Designing a Nanobody for a Bacterial PH Domain Protein

The target is a pleckstrin homology (PH) domain-containing protein from Abyssicoccus albus. Its site spans several strands, neighboring loops and helical segments, including the end of the chain.

Target sequence: MKLNELKFDELYPTEKVGPSVVGTVEYEIEGQSEYKAAYILTNERLIMNALMKDEVYQRNIPYNAIQSGFIQEDDLFLQMGEMRVKMKDIIEGDKEQFVEYLNEQLNK

Starting nanobody: QVQLQESGGGLVQPGGSLRLSCAASGDISSALAAGWYRQSPGKQRELVATINSEGSTKHVYSVKGRFTISRENAKNAWYLQMNSLKPEDTGVYYCHAFWPPFRDSWGQGTQVTVSS

Folding the sequences together gives this model.
Amino acid sequence: MKLNELKFDELYPTEKVGPSVVGTVEYEIEGQSEYKAAYILTNERLIMNALMKDEVYQRNIPYNAIQSGFIQEDDLFLQMGEMRVKMKDIIEGDKEQFVEYLNEQLNK
Amino acid sequence: QVQLQESGGGLVQPGGSLRLSCAASGDISSALAAGWYRQSPGKQRELVATINSEGSTKHVYSVKGRFTISRENAKNAWYLQMNSLKPEDTGVYYCHAFWPPFRDSWGQGTQVTVSS
């Protein structure tokens, strides 16, 4: 199962797939849930596919919900409101390219 | 899980106006983004507009200047004012909201038909 793949019929009519990364997502709150996930950027949104138990859990994250993305200590972070959400142990994708593309979308 | 319900759809002539409402079953003040999407016959669902928790809005090009998203946290609701409606605006309109870190909800949809 490839978390960073989308089928054509999942995209909006004007949407084009951009960079993606696959890694382990954890919360910046004292939580602790870790799960393998892909972040997939498009020209319109961030799509998260997370593997939880035996199911892929997909979330639609509007760019208006994200303030920034950045890399700190080799980990990828998304700033969403007061939360800073970490993805560690990135095994697929170019995290620098991902962050560059993301910040371009956020500034559009 | 917060539940979302659309209202305000209907049949309207070209050039007319409609106001869609999305009512949430719980607090939306913590939602980082609220939005409207639409699905036209034979097409996939597409983004129409979003509004974030700070009130910043984004509208897709095809509706810019005609549609306005707004948000009323005190009523757990947000709205889409649709003016100068065209036949190509016909479709099912869905509301959507996102809460950190990874929770979202979709409404069931309301039909908008723009026809003579």
């Amino acid at each position: 199962m490839k978390l960073n793949e989308l089928k054509f019929d999942e995209l909006y009519p004007t949407e084009k797939v951009g960079p993606s990364v696959v890694g382990t997502v954890e919360y910046e709150i004292e939580g602790q849930s870790e799960y393998k996930a892909a972040y997939i950027l498009t020209n319109e949104r961030l799509i998260m596919n997370a593997l939880m138990k035996d199911e892929v859990y997909q979330r639609n994250i509007p760019y208006n919900a994200i303030q920034s993305g950045f890399i700190q200590e080799d980990d990828l972070f998304l700033q969403m409101g007061e939360m800073r959400v970490k993805m560690k142990d990135i095994i697929e994708g170019d995290k620098e390219q991902f962050v560059e593309y993301l910040n371009e979308q956020l500034n559009k | 899980q917060v539940q979302l319900q659309e209202s305000g759809g209907g049949l309207v002539q070209p050039g007319g106006s409609l106001r869609l409402s999305c009512a949430a079953s719980g607090d939306i003040s913590s939602a980082l983004a609220a939005g409207w999407y639409r699905q036209s016959p034979g097409k996939q669902r597409e983004l129409v507009a979003t509004i974030n928790s700070e009130g910043s809005t984004k509208h897709v090009y095809s509706v810019k200047g005609r549609f306005t998203i707004s948000r009323e946290n005190a009523k757990n609701a947000w709205y889409l004012q649709m003016n100068s409606l065209k036949p190509e605006d016909t479709g099912v309109y869905y509301c959507h909201a996102f809460w950190p870190p990874f929770r979202d909800s979709w409404g069931q949809g309301t039909q908008v038909t723009v026809s003579s």

Every structure and outcome here is a computer prediction, not a laboratory measurement. Residues are numbered sequentially along each chain, not by an antibody scheme. Swaps are always in the binder, and each trial is compared with the baseline, the best design so far.

Trial 1. Problem: Suppose someone swaps in Ala33Leu+Pro100Asp. Is that a predicted upgrade for binding? Solution: No, more of a wash, and the baseline stays. In CDR1, Leu33 keeps alanine's contacts with target Pro62 and Ala65 and adds Asn64. In CDR3, Asp100 keeps target Met83 and hydrogen-bonds to Tyr27. The effects might cancel.

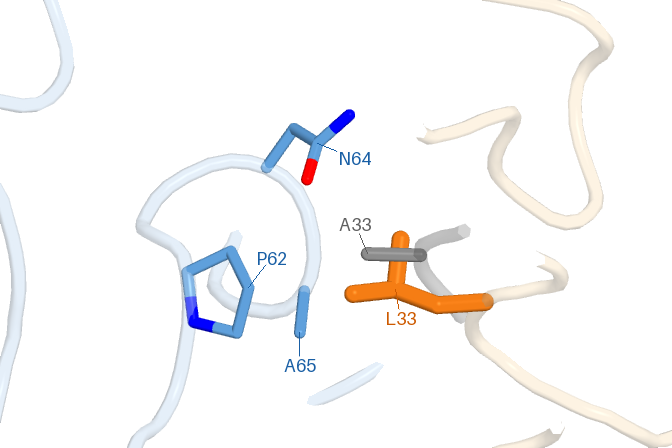
Ala33Leu beside target Pro62, Asn64 and Ala65, with the old side chain gray, the new one orange and target residues blue. Each close-up shows one of several predicted models, with close polar atoms joined by dashes; some don't hold up in repeat predictions, and the text doesn't count them.

Trial 2. Problem: Might Ala33Leu alone be expected to bind more poorly? Solution: Yes, poorer binding is expected. Leucine again adds target Asn64, but the binder's framework loses touch with target Tyr12, Pro13 and Asn60. The extra bulk may shift the binder, and Asp100 probably compensated in trial 1.

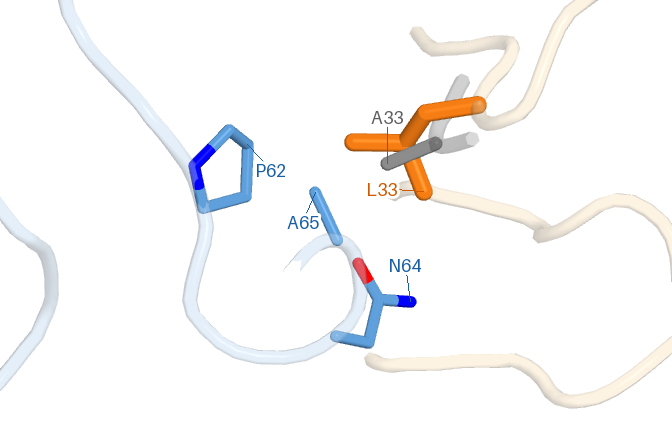
Ala33Leu with target Pro62, Asn64 and Ala65.

Trial 3. Problem: Can I order Ala33Ile without worrying about a predicted loss of binding? Solution: No, predicted binding drops sharply. Isoleucine trades target Pro62 for Asn64, and the same framework contacts vanish. Branching close to the backbone seems harder still to accommodate.

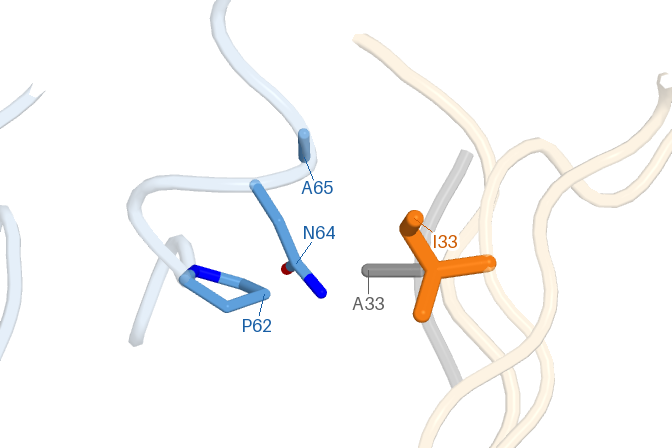
Ala33Ile with target Pro62, Asn64 and Ala65.

Trial 4. Problem: Following Asn52Tyr+Lys58Gly, how does predicted binding compare with the baseline? Solution: It is far worse. In CDR2, binder Asn52 hydrogen-bonds to the backbone of target Asn64, and binder Lys58 to that of target Lys108. The variant has no reliable placement, so its contacts are unknown and neither swap can be singled out.

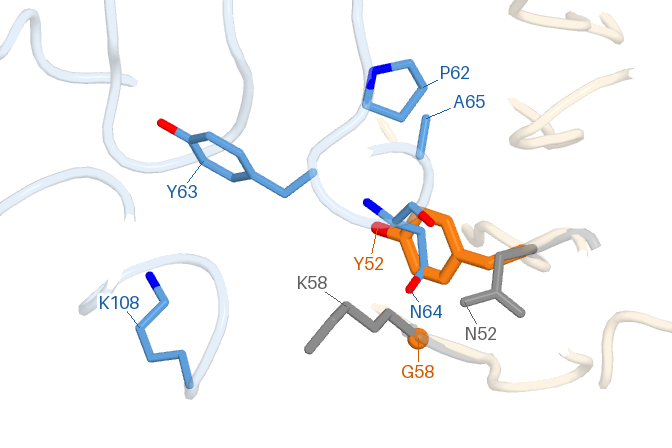
Asn52Tyr+Lys58Gly laid onto the earlier design's pose, near target Asn64 and Lys108.

Trial 5. Problem: Would replacing the baseline with Leu32Ile+His96Gln improve predicted binding? Solution: No, it is a lateral change, and is not kept. Ile32 in CDR1 retains target Ala65 and Met80 but loses Gly81. Gln96 in CDR3 only grazes target Asn60, whereas histidine rests against Asn60 and Pro62. These lost contacts appear dispensable.

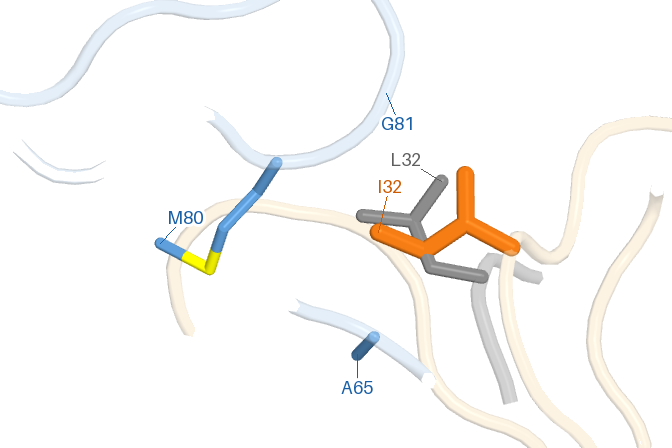
Leu32Ile with target Ala65, Met80 and Gly81.

Trial 6. Problem: Suppose someone swaps in Asp104Phe. Is that a predicted upgrade? Solution: No, a downgrade. Asp104 in CDR3 forms a salt bridge with target Arg59 and a hydrogen bond to the Asn60 backbone. Phenylalanine merely leans on Arg59, apparently a poor substitute for an opposite charge.

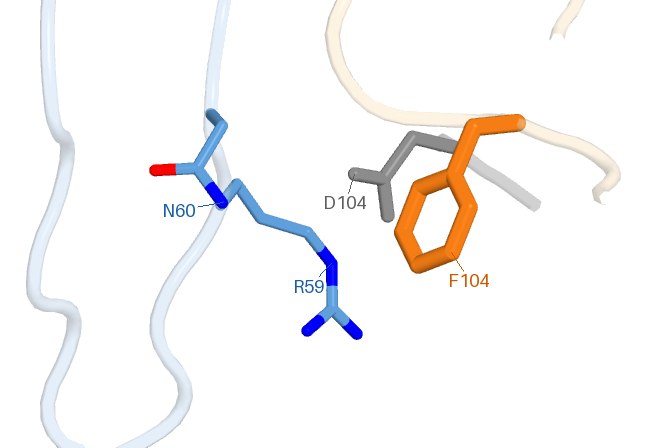
Asp104Phe with target Arg59 and Asn60.

Trial 7. Problem: Might Phe98Ala+Pro101Lys be expected to bind more poorly? Solution: Yes, poorer binding is expected. Phe98 in CDR3 covers target Ile61, Pro62, Ala65 and Met80, while alanine reaches only Pro62. Lys101 gains a backbone hydrogen bond to target Tyr27 but loses Met83. Either loss of nonpolar contact could be responsible.

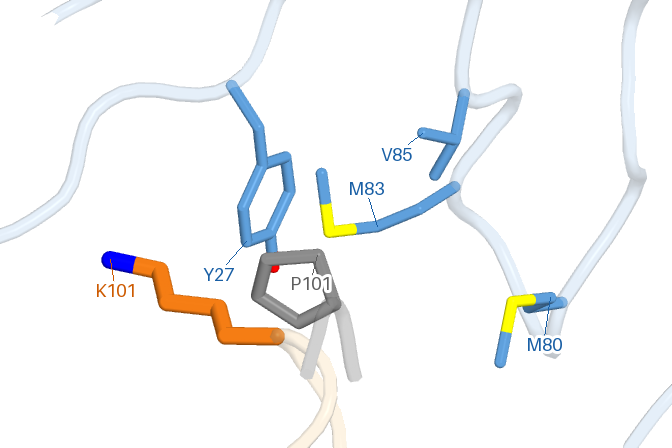
Pro101Lys with target Tyr27, Met80, Met83 and Val85.

Trial 8. Problem: Can I order Ser56Arg+Lys58Arg without worrying about a predicted loss? Solution: Yes, binding is predicted to improve, and this becomes the baseline. Both CDR2 positions keep their contacts with target Asn64. Arg56 adds hydrogen bonds to the backbone of target Leu106 and Lys108, and Arg58 adds Gln105 to its Lys108 bond. Arginine's long reach and hydrogen-bond donors plausibly suit the exposed carbonyls at a helix end, though the swaps share the credit.

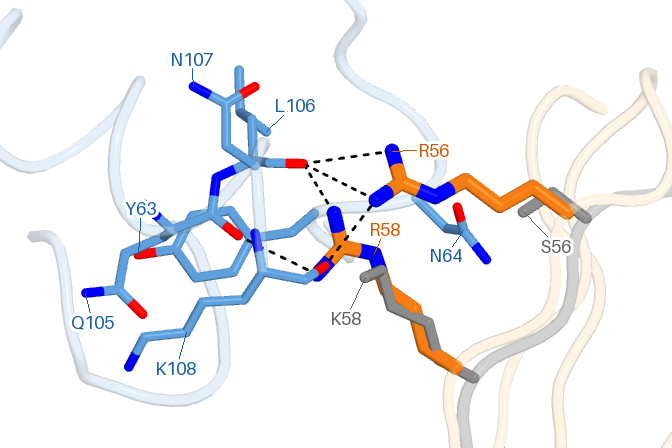
Ser56Arg+Lys58Arg with target Asn64, Gln105, Leu106 and Lys108.

Trial 9. Problem: Following Ala33Leu on this baseline, how does predicted binding compare? Solution: It is far worse. Alanine already reaches target Pro62, Asn64 and Ala65, so leucine adds no partner. Binder Thr50 loses its backbone hydrogen bond to target Asn64, which suggests crowding.

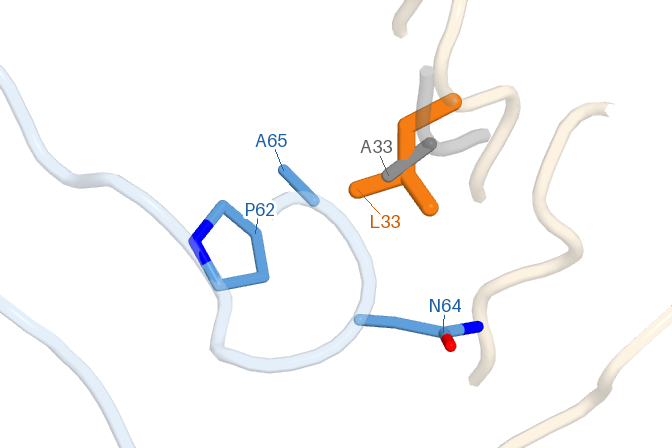
Ala33Leu with target Pro62, Asn64 and Ala65.

Trial 10. Problem: Would moving to Ala33Thr+Thr57Tyr improve predicted binding? Solution: No, it is a large setback. Thr33 loses target Pro62, while binder position 57 in CDR2 only brushes target Asn64 with either residue. Threonine branches like isoleucine, making position 33 the likelier, though unproven, cause.

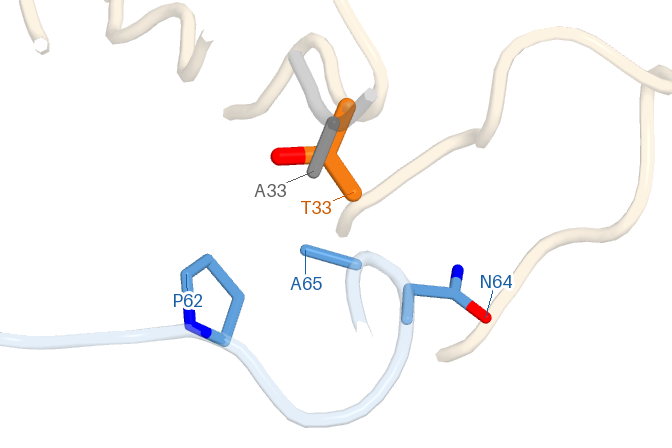
Ala33Thr with target Pro62, Asn64 and Ala65.

Trial 11. Problem: Suppose someone swaps in Phe102Leu+Asp104Leu. Is that a predicted upgrade? Solution: No, a downgrade. Leu102 in CDR3 keeps target Tyr27, Met48 and Ile61 but loses Val25, Val85 and the backbone hydrogen bond to Arg59. Binder position 104 makes little contact either way here, so the smaller side chain at 102 may matter more.

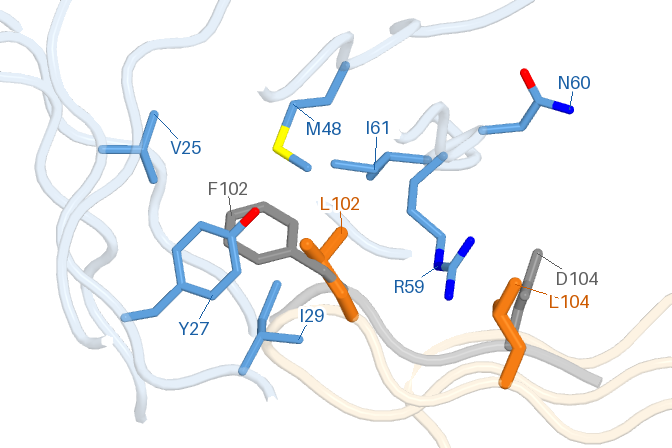
Phe102Leu+Asp104Leu with target Val25, Tyr27, Met48, Arg59 and Ile61.

Trial 12. Problem: Might Leu32Asn+Arg58Tyr be expected to bind more poorly? Solution: Yes, poorer binding is expected. Asn32 hydrogen-bonds to the backbone of target Ala65 but leaves Met80 and Gly81. Tyr58 loses arginine's bonds to target Gln105 and Lys108. Both a nonpolar contact and a polar anchor go, and either could matter.

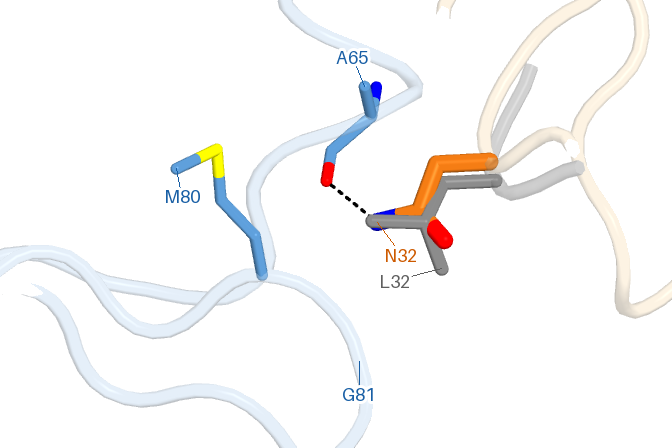
Leu32Asn with target Ala65, Met80 and Gly81.

Trial 13. Problem: Can I order Pro100Asp without worrying about a predicted loss? Solution: Yes, predicted binding improves, and the swap joins the baseline. Proline only skims target Met80 and Met83, whereas aspartate sits against Met83 and hydrogen-bonds to Tyr27, whose hydroxyl suits a carboxylate. Binder Pro101 also settles against target Met48 and Ile61, suggesting a better-seated loop.

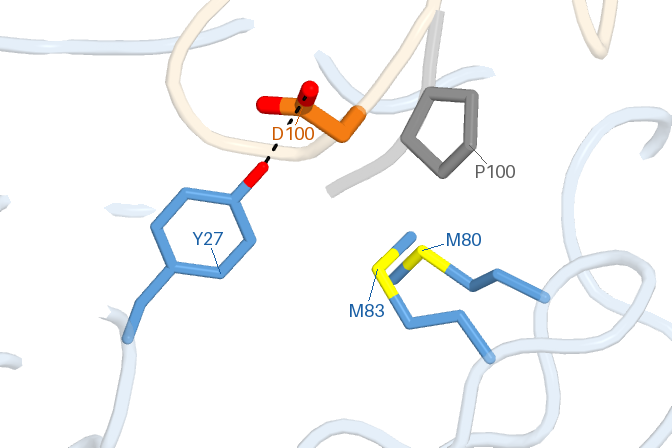
Pro100Asp with target Tyr27, Met80 and Met83.

Trial 14. Problem: Following Arg58Thr+Phe98Ile, how does predicted binding compare? Solution: It is comparable, and the baseline stays. Thr58 loses the bond to target Gln105, and Ile98 keeps target Ile61 and Pro62 but not Ala65 or Met80. The contacts do not readily explain the tie, but neither original residue seems indispensable.

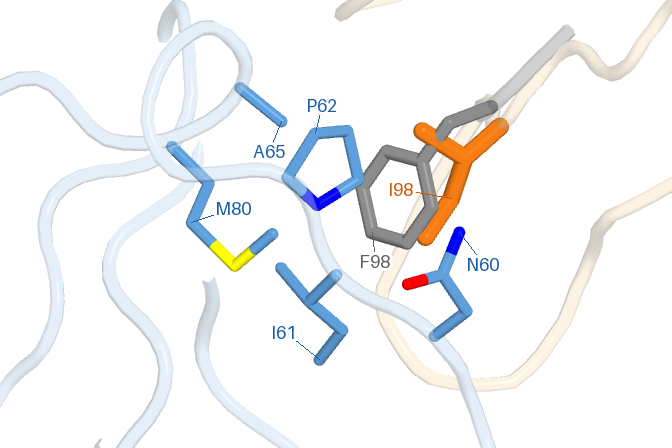
Phe98Ile with target Ile61, Pro62, Ala65 and Met80.

Trial 15. Problem: Would moving to Leu32Ile+Phe98Ser improve predicted binding? Solution: No, it is a setback. Ile32 preserves leucine's contacts with target Ala65 and Met80, but Ser98 makes no lasting contact. Alongside the alanine and isoleucine variants, this suggests that position 98 needs hydrophobic bulk.

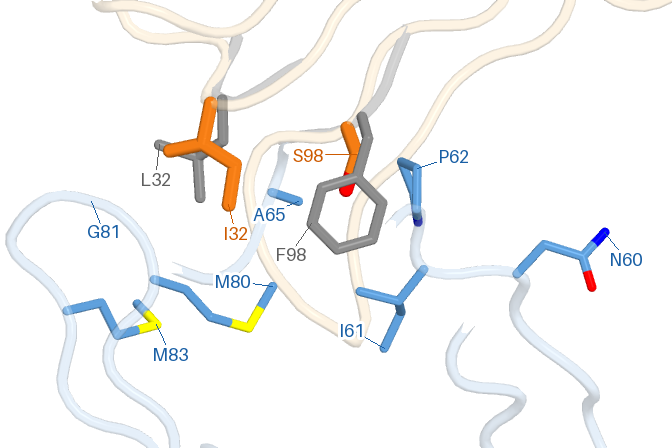
Leu32Ile+Phe98Ser with target Ile61, Pro62, Ala65 and Met80.

Trial 16. Problem: Suppose someone swaps in Arg56Lys+Pro101Glu. Is that a predicted upgrade? Solution: No, a downgrade. Lys56 still bonds to target Leu106 but not Lys108. Glu101 gains hydrogen bonds to target Tyr39 and Arg59, loses Val85, and brings a charge among Met48, Ile61 and Met80. Burying that charge may be costly, although the swaps are not separated.

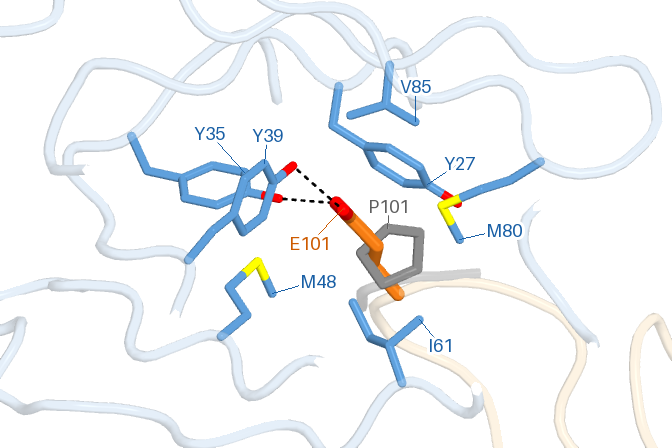
Pro101Glu with target Tyr39, Met48, Ile61, Met80 and Val85.

Trial 17. Problem: Might Ala31Leu+Trp99Phe be expected to bind more poorly? Solution: No, better binding is expected, and both swaps enter the baseline. Before and after, position 31 in CDR1 has no stable contact, and position 99 in CDR3 only grazes target Met83. Direct contacts do not explain the gain. Framework residues Gln44 and Leu47 do form new hydrogen bonds to target Leu11 and Tyr12, respectively, so the effect may be indirect.

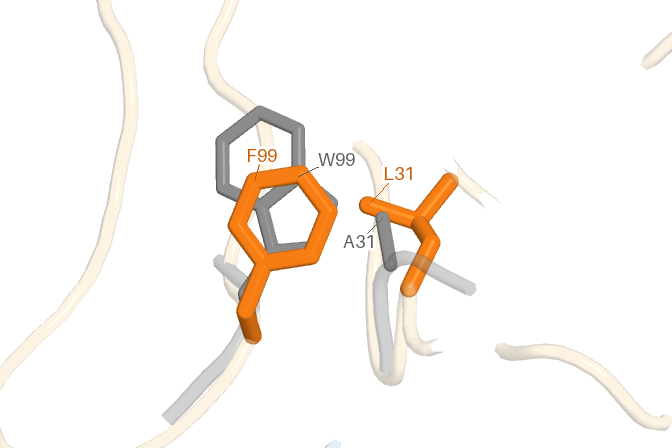
Ala31Leu+Trp99Phe, with no target residue close enough to be drawn.

Trial 18. Problem: Can I order Asn52His+Thr57Ser without worrying about a predicted loss? Solution: No, predicted binding falls steeply. Binder Asn52 hydrogen-bonds to both the backbone and side chain of target Asn64, while histidine only touches it. Binder position 57 stays peripheral, so the lost amide pairing is the likelier cause.

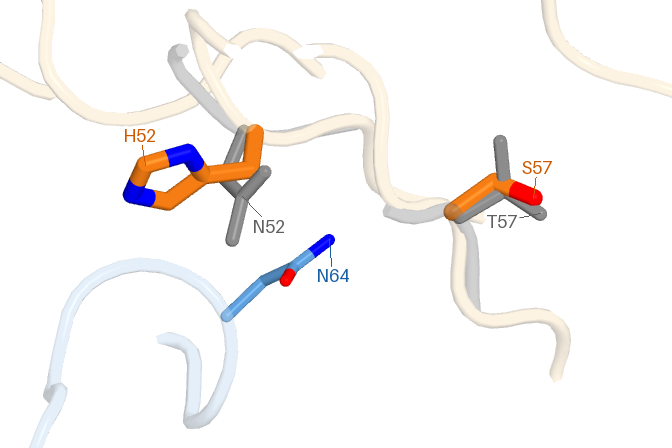
Asn52His+Thr57Ser with target Asn64.

Trial 19. Problem: Following Phe102Leu alone, how does predicted binding compare? Solution: It is worse. Phenylalanine lies among target Val25, Tyr27, Ile29, Tyr35, Met48 and Met52, but leucine retains only the tyrosines. It seems too small to fill this hydrophobic pocket.

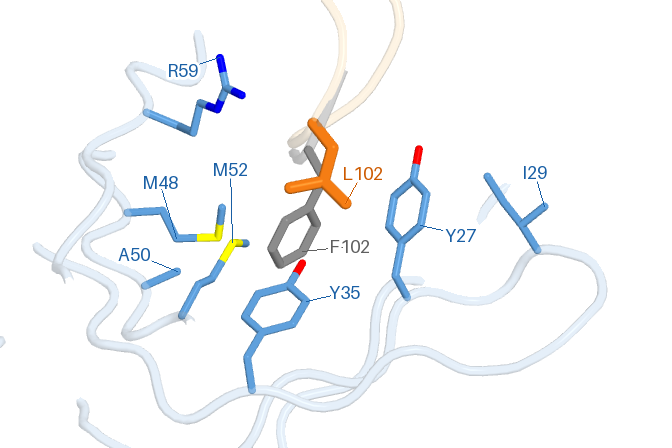
Phe102Leu with target Tyr27, Ile29, Tyr35, Met48 and Met52.

The overall best design comes from trial 17 and carries Ala31Leu+Ser56Arg+Lys58Arg+Trp99Phe+Pro100Asp. It is predicted to bind far better than the starting nanobody, with a confidently modelled interface.

Final sequence: QVQLQESGGGLVQPGGSLRLSCAASGDISSLLAAGWYRQSPGKQRELVATINSEGRTRHVYSVKGRFTISRENAKNAWYLQMNSLKPEDTGVYYCHAFFDPFRDSWGQGTQVTVSS

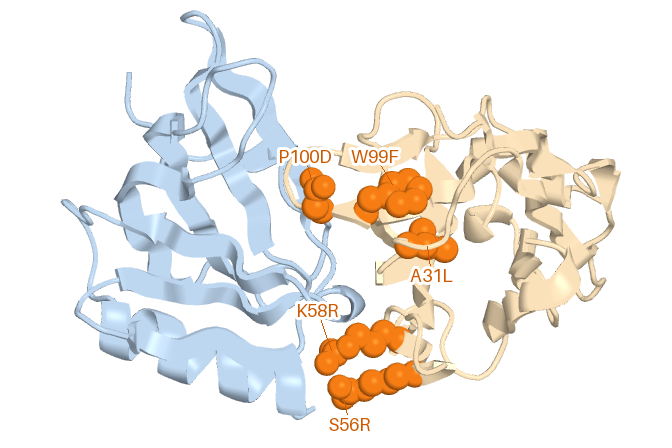
The final complex, with the target pale blue, the binder pale orange and side chains that differ from the start as orange spheres.

For this target, the predictions favor a CDR3 that covers the nonpolar strand surface: a large hydrophobic residue at 98, proline at 101 and an aromatic ring at 102. Around these, they favor Asp100 for target Tyr27 and Asp104 for target Arg59. In CDR2, they favor Asn52 paired with target Asn64, and arginines at 56 and 58 reaching the helix end, although 58 shows some tolerance. In CDR1, they favor leucine or isoleucine at 32 and a small alanine at 33. Binder Leu31 and Phe99 help as a pair, for unclear reasons.

The predictions argue against bulk or branching at binder position 33 and against losing the charge at 104 for a ring. Less firmly, since these swaps come in pairs, they also argue against rings at 52, small residues at 98 and charges at 101.